The target was a small secreted protein from Pezizomycotina.

Target sequence: MHFMKITAFLFLTSAAGVLAAPTNAIIRRGAARTFAELSISSGTAGNAEAEAKAVFPTPSDLASVSSDDLDTLKTERETAEDAETDGFNPAIDDATDDATKTALQNGKIKNKVLKLTGEVLALKIAQAQGDENADKIAEEQEKLDTNIQLDKEAAGQESQTVDFDGN

Starting antibody Fv, with heavy chain (HC) and light chain (LC) each numbered sequentially: VH: QVQLVESGAEVKKPGSSVKVSCKASGGSLKHYPFSWVRQAPGQGPEWMGGILPIIDFIKYAPKFQGRVTITADDFAGTVYMELSSLRSEDTAMYYCAKGLSPKHPNALDVWGKGTTVTVSS VL: QSVLTQPPSVSAAPGQKVTISCSGSSSNIGKHGVSWYQQLPGTAPKLLIYDNNKRPSGIPDRFSGSKSGTSATLGITGLQTGDEADYYCGTLDVRFFYGWVFGGGTKLTVL

The two are predicted to dock like this:
């Protein structure tokens, strides 16, 4: 139970009682991150769960998450979803050598962990705010756990991201 | 308690295709990882591929890539394996098997009885 | 030719202990958990051990597994005539995208 307002939590630190929040909080409220900023797919497979939680940290109080922050989260989740459909899938289909295809498939699995982490978090926030969706949360959590396991099975292998412009 | 029943034995000519079904009972197909494993006479088991229906993830062994298709029908509670361009060396017992859990999808804890596919001219 | 190497046969008397080895490489056993299967004549394989040393429900503790480096071992104590079967190891291999491999098998004779 908590919302880590990594983007907004500093807004109460310095100005006239107003959210003299550092630039991060203002940027987060004013714009969703790009896929290049969100992606966990470059590097090495095996740690996608922790990497995704760093991108989408669980707030300390889900019920207090603002509608703007929830909308930003949903937009960023959609960016990761679009990167799968329009970035990873075509790149995997086009890859001609096994090493590149494998690295892209590992990157796609890490991206699914990212997307589902954001999806489950958004659903849990909505539930804490009165939107009953327990069956959907359980279903998406199962998908998330399954992709986390696939990532762990690929631990130590190369992972590649895609160049995706999700606007 | 999940039980798996493969479709009946088949005799096929070289160059044709076979589609084997595996009906799962005693639980929802969606939540179980499945594998297809074959075993030629006098030989050990050979993993052909697997499916994780909850995330629609399908993986094929490199030897069968391009000839095998694995699908699942959650409504029918059935997993399918289709093998094309059959050769005499494809004569084997074909098993479907369930993985123990999502964390151990290839720890195959429930097996069907198997079905024979015979390829002869 | 199996990626995982097992002795083709082993034998021991009833009541004795036997071990069955499974040799692999850093790309398979060295990185991933090993499973063991028993196949009685005319039947499907049966899971005995998963994740190196874990037993599914219903498998007696006289079956044990271990792994050291790139080798795995199945141990069977208190041998019974009903243990006469083929035994297979299996694991993932990181050289293949989520690829599972089996050993060639070991025939256990109890005599």
């Amino acid at each position: 139970m908590h919302f880590m307002k990594i983007t907004a939590f500093l807004f109460l630190t310095s100005a006239a009682g107003v959210l003299a929040a550092p630039t991060n909080a203002i940027i987060r409220r004013g714009a969703a991150r790009t896929f290049a900023e969100l992606s966990i797919s470059s590097g090495t497979a095996g740690n996608a769960e922790a990497e995704a939680k760093a991108v989408f940290p669980t707030p300390s109080d889900l019920a207090s998450v603002s509608s703007d922050d929830l909308d930003t989260l949903k937009t960023e989740r959609e960016t990761a979803e679009d990167a799968e459909t329009d970035g990873f899938n075509p790149a995997i289909d086009d890859a001609t050598d096994d090493a590149t295809k494998t690295a892209l498939q590992n990157g796609k699995i890490k991206n699914k962990v990212l997307k589902l982490t954001g999806e489950v978090l958004a659903l849990k926030i909505a539930q804490a705010q009165g939107d009953e969706n327990a069956d959907k949360i359980a279903e998406e959590q199962e998908k998330l756990d399954t992709n986390i396991q696939l990532d762990k099975e690929a631990a130590g292998q190369e992972s590649q991201t895609v160049d995706f412009d999700g606007n | 308690q999940v039980q798996l029943v493969e479709s009946g034995a088949e005799v096929k000519k070289p160059g044709s295709s076979v589609k084997v079904s595996c009906k799962a009972s005693g639980g929802s197909l969606k939540h179980y990882p499945f594998s297809w494993v074959r075993q030629a006479p006098g030989q050990g088991p050979e993993w052909m591929g697997g499916i994780l229906p909850i995330i629609d993830f399908i993986k094929y062994a490199p030897k069968f890539q391009g000839r095998v298709t694995i699908t699942a029908d959650d409504f029918a509670g059935t997993v399918y394996m289709e093998l094309s361009s059959l050769r005499s060396e494809d004569t084997a017992m074909y098993y479907c098997a369930k993985g123990l859990s999502p964390k151990h999808p290839n720890a195959l804890d429930v097996w069907g009885k198997g079905t024979t596919v015979t390829v002869s001219s | 030719q199996s990626v995982l190497t097992q002795p083709p046969s082993v034998s021991a008397a009833p009541g004795q202990k036997v071990t069955i080895s499974c040799s692999g490489s850093s790309s398979n056993i060295g990185k991933h958990g090993v499973s063991w299967y028993q196949q009685l004549p005319g039947t499907a394989p049966k899971l005995l051990i998963y994740d190196n040393n874990k037993r599914p429900s219903g498998i007696p503790d006289r079956f044990s597994g271990s792994k050291s480096g790139t080798s795995a071992t199945l141990g069977i104590t208190g041998l019974q005539t009903g243990d006469e079967a083929d035994y297979y190891c299996g694991t993932l291999d990181v050289r293949f995208f989520y690829g599972w491999v089996f050993g060639g098998g070991t025939k256990l004779t109890v005599l």

All structures and binding outcomes here were computed predictions, with no experimental measurement behind them.

The first round tried HC H31K/I54L, which would probably compromise binding relative to the starting design. HC H31, in CDR-H1, had hydrogen-bonded to target E142, while HC I54, in CDR-H2, lay against target E142, K143 and T146. Lysine might have suited the glutamate, but the variant could not be placed reliably, and neither mutation could be blamed separately.

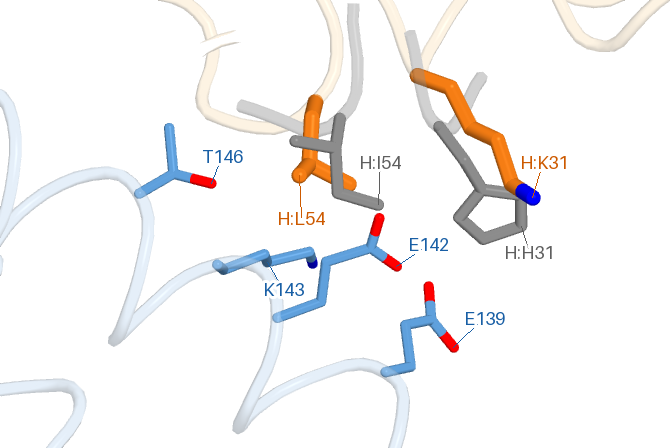
HC H31K/I54L near target E139, E142, K143 and T146, with old side chains gray, new ones orange and target residues blue. The close-ups each come from a single predicted structure, whose polar contacts are dashed; the text follows the consensus of the predictions, so the two can differ.

In the HC H31Y/I54Y variant, predicted recognition of the target was far poorer, again without a trustworthy pose. Two tyrosines may have been too bulky for this stretch of helix, although the milder pair had also lost. The starting design remained the incumbent.

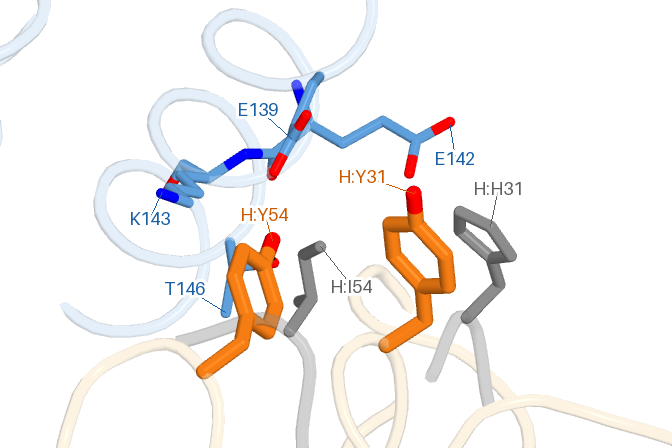
HC H31Y/I54Y beside target E139, E142, K143 and T146.

When LC L92D was introduced into the incumbent, modelled binding was greatly weakened. This CDR-L3 leucine had rested against target E153. No dependable pose emerged, but putting a carboxylate beside a glutamate plausibly traded packing for charge repulsion.

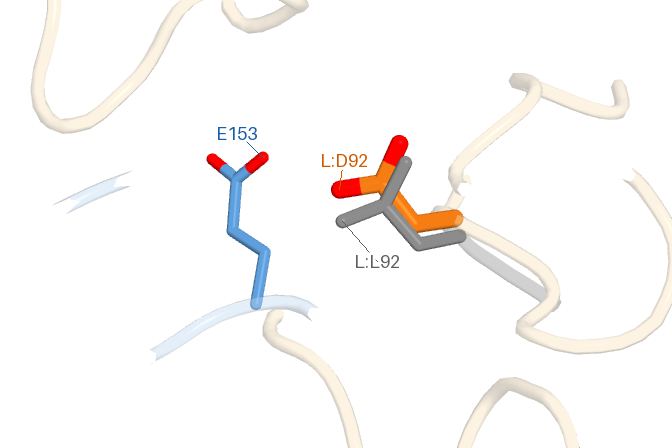
LC L92D, superimposed on the earlier design's pose, with target E153.

The predicted outcome for HC P105R with LC G99V was a gain, and the pair was carried forward. In CDR-H3, HC P105 had only grazed target E153; the arginine formed a salt bridge with it and packed on target L150. Neither residue at LC 99 made steady contact, and some packing by HC H31, HC I54 and LC L92 was lost. The salt bridge was the likeliest explanation, though an indirect contribution from the valine could not be excluded.

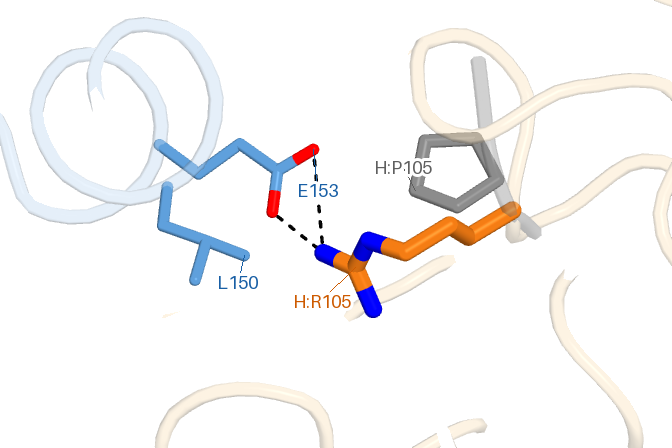
HC P105R with target L150 and E153.

It seemed that HC L52W with LC F97L would leave affinity much lower. HC L52, in CDR-H2, had packed on target L150, and tryptophan added target T146. In CDR-L3, leucine exchanged the phenylalanine's glancing contacts with target Q105, N106 and I109 for packing on target T102 and A154. HC H31 also regained its packing, so the contacts did not explain the loss.

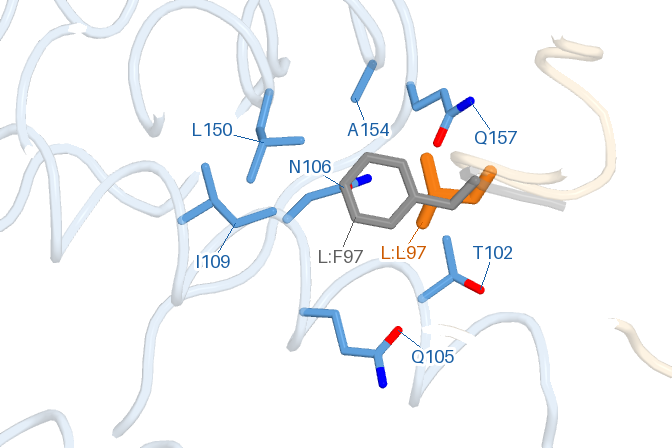
LC F97L among target T102, Q105, N106, I109, L150, A154 and Q157.

If HC L52Y/I54M were made, binding would probably be severely compromised. The original residues had packed on target L150 and on target E142 and K143, respectively, and the variant had no convincing pose. Both aromatics at HC 52 had now appeared in losing designs, suggesting limited room, although each came with another mutation.

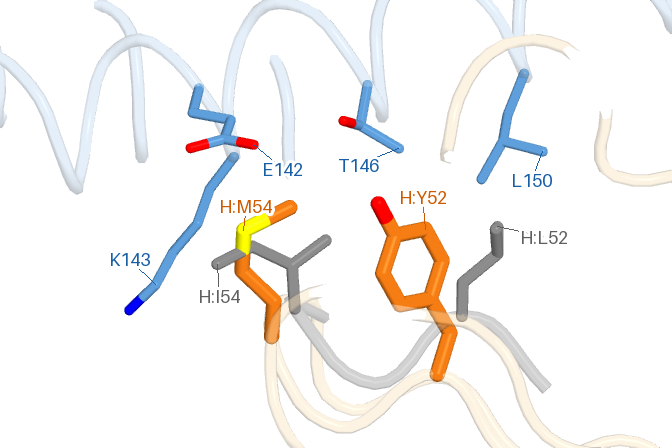
HC L52Y/I54M near target E142, K143, T146 and L150.

In the variant combining HC R105Y with LC Y98T, computed recognition was much poorer. Tyrosine could not reproduce the arginine's salt bridge to target E153, and threonine removed a CDR-L3 ring that had been brushing target L150 and E153. With no reliable pose, the damage could not be apportioned.

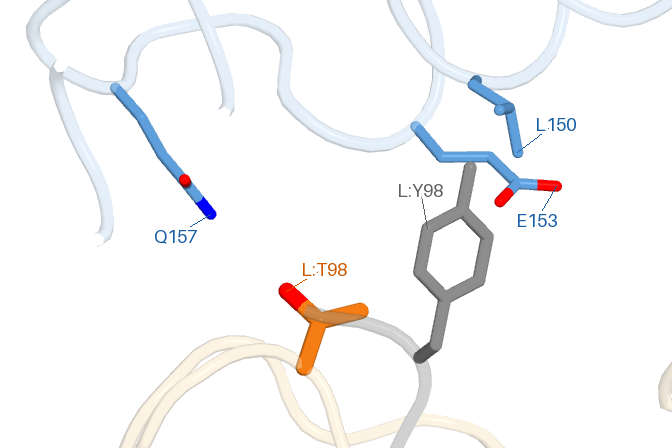
LC Y98T, overlaid on the earlier design's pose, with target L150, E153 and Q157.

When HC K103N was introduced into the incumbent, predicted binding fell sharply and the pose became uncertain. The CDR-H3 lysine had packed against target Q149. Asparagine offers little nonpolar surface and has distinctive backbone preferences, so either the packing or the loop's shape may have suffered.

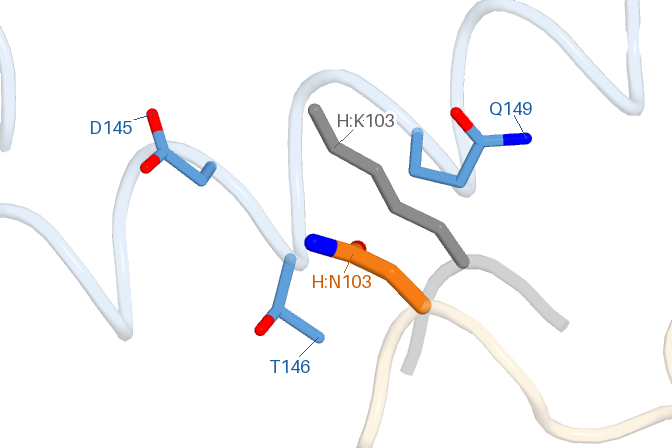
HC K103N beside target D145, T146 and Q149.

For LC H32F, the modelled outcome was a gain, giving a new incumbent. Both rings at this CDR-L1 position packed on target E153, and the histidine's initial hydrogen bond to that residue's backbone had already gone. Phenylalanine perhaps covered the glutamate's methylenes better, without burying unpaired polar atoms.

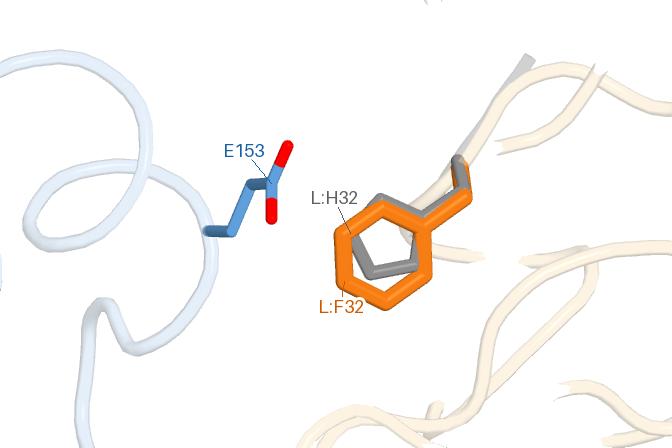
LC H32F against target E153.

HC L52T appeared to leave predicted affinity lower. The leucine's packing on target L150 gave way to a marginal contact with target T146, and although LC F97 settled against target Q105, that did not compensate. Threonine was probably too small and polar for the site.

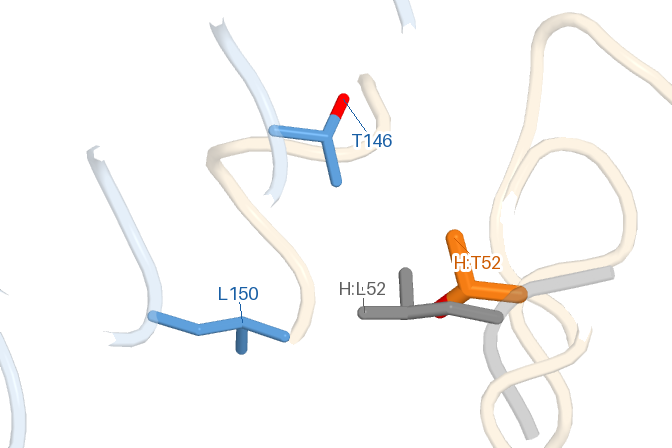
HC L52T with target T146 and L150.

With HC P102L/K103L, binding would probably be improved, and both mutations were kept. The CDR-H3 proline had only skimmed target T146, Q149 and E153, whereas HC L102 packed on target E142. HC L103 preserved the contact with target Q149, and LC F97 gained packing on target Q105. The leucines presumably suited the aliphatic stems of these polar residues, but their contributions were not separated.

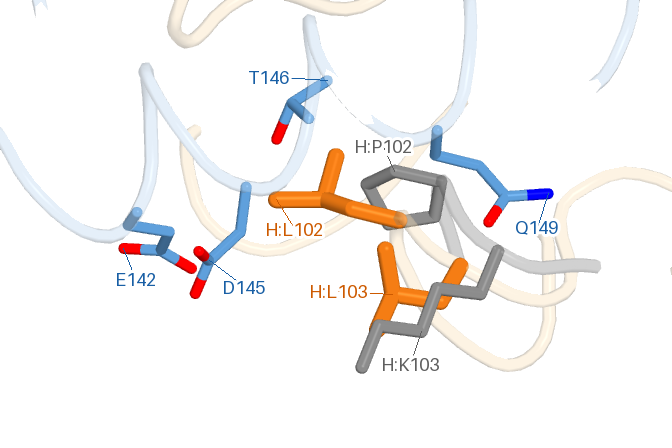
HC P102L/K103L along target E142, D145, T146 and Q149.

In the HC F57V variant, predicted recognition was poorer. The CDR-H2 phenylalanine had packed on target L150, while valine scarcely reached it or target K112. LC Y98 lost its packing on target L150 too, suggesting that the large ring supported a hydrophobic cluster shared by both chains.

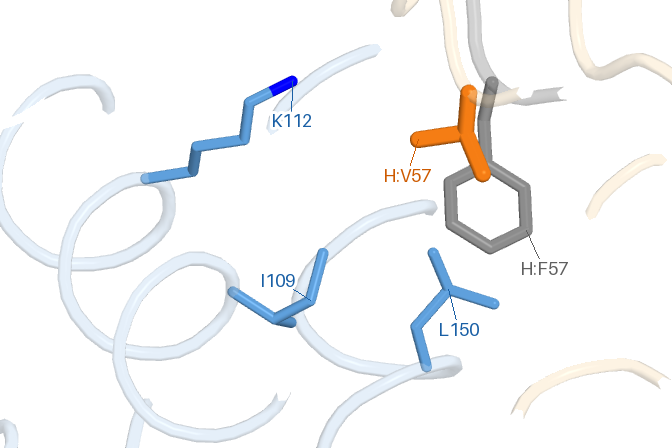
HC F57V near target I109, K112 and L150.

When LC F97P was introduced, modelled binding improved, and this became the incumbent. Phenylalanine had lain against target Q105 and N106; proline packed on target A154 instead. LC Y98 switched its hydrogen bond from the backbone of target L150 to target N106, while LC L92 and LC V94 gained packing on target E153 and A154, respectively. LC K31 lost a hydrogen bond to the backbone of target A155. Proline may have favored a better-fitting conformation of CDR-L3 as a whole.

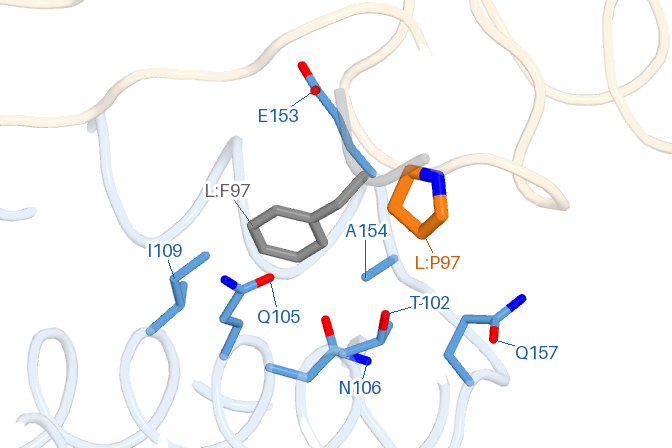
LC F97P among target T102, Q105, N106, I109, E153, A154 and Q157.

Against that incumbent, the predicted outcome for HC L103T was a wash, so leucine stayed. Both residues packed on target D145 and Q149. Evidently neither length nor positive charge was essential here. Threonine's methyl group might explain why it fared better than asparagine, though the two were tried in different backgrounds.

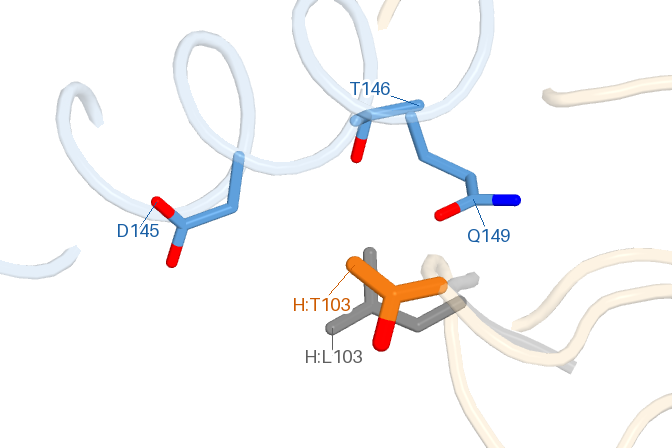
HC L103T beside target D145, T146 and Q149.

It seemed that HC L52I with LC V94S would leave affinity higher, and both were adopted. Isoleucine moved the packing at HC 52 from target L150 to target T146. In CDR-L3, serine gave up the valine's contacts with target A154 and A155 but kept the backbone hydrogen bond to target Q157. HC I54 also lost its packing on target E142, so the contacts offered no clear reason for the gain.

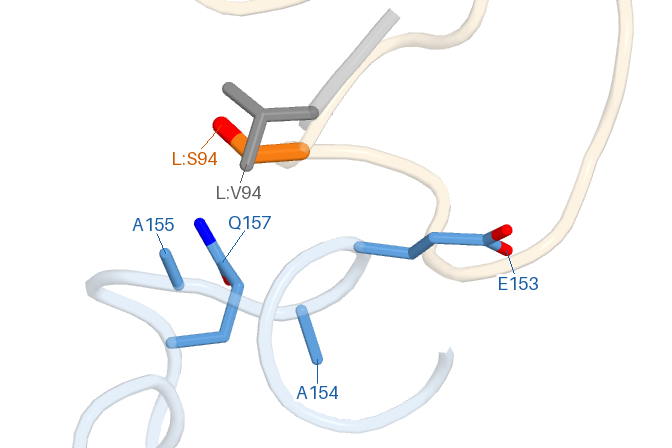
LC V94S with target E153, A154, A155 and Q157.

If HC I52L/I55P were made, binding would probably be badly compromised. The restored leucine made only slight contact with target T146 and L150. Proline retained the isoleucine's backbone hydrogen bond to target K112 and its packing on target K143 and T146, yet HC R105 lost its packing on target L150, as did LC P97 on target T102. Since leucine had served in earlier incumbents, a proline-induced shift of CDR-H2 was the more likely, though unproven, cause.

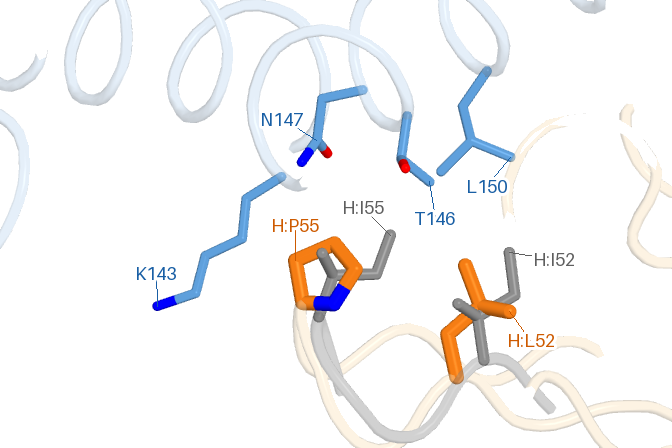
HC I52L/I55P near target K143, T146, N147 and L150.

The best design was therefore the one from round 15, carrying HC L52I/P102L/K103L/P105R and LC H32F/V94S/F97P/G99V. It was predicted to bind far better than the start, with a confidently modelled interface.

Final sequence: VH: QVQLVESGAEVKKPGSSVKVSCKASGGSLKHYPFSWVRQAPGQGPEWMGGIIPIIDFIKYAPKFQGRVTITADDFAGTVYMELSSLRSEDTAMYYCAKGLSLLHRNALDVWGKGTTVTVSS VL: QSVLTQPPSVSAAPGQKVTISCSGSSSNIGKFGVSWYQQLPGTAPKLLIYDNNKRPSGIPDRFSGSKSGTSATLGITGLQTGDEADYYCGTLDSRFPYVWVFGGGTKLTVL

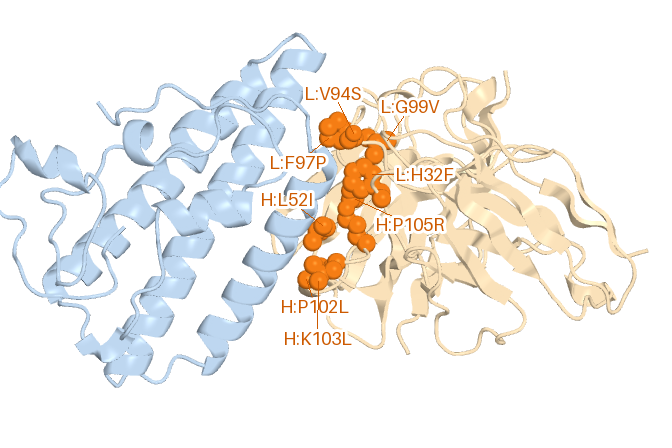
The whole final complex, with the target pale blue, the binder pale orange and side chains that differ from the start as orange spheres.

Overall, the predictions favored a largely nonpolar surface laid along the target helix from E142 to A154, with a few polar anchors. Target E153 was best served by arginine at HC 105, with LC F32 and LC L92 packed around it. Target L150 suited large side chains, notably HC F57 and LC Y98, the latter also hydrogen-bonding to target N106. Further back along the helix, the favored partners were isoleucines at HC 52, 54 and 55, leucine at HC 102, leucine or threonine at HC 103, and HC H31 for its hydrogen bond to target E142. In CDR-L3, proline was preferred at LC 97, while serine sufficed at LC 94, where the hydrogen bond came from the backbone.

The predictions argued against an acid next to target E153, small side chains at HC 52 or 57, and asparagine at HC 103. More tentatively, because they were tried only in pairs, they disfavored aromatics at HC 52, proline at HC 55, and replacing HC H31, HC I54, HC R105 or LC Y98.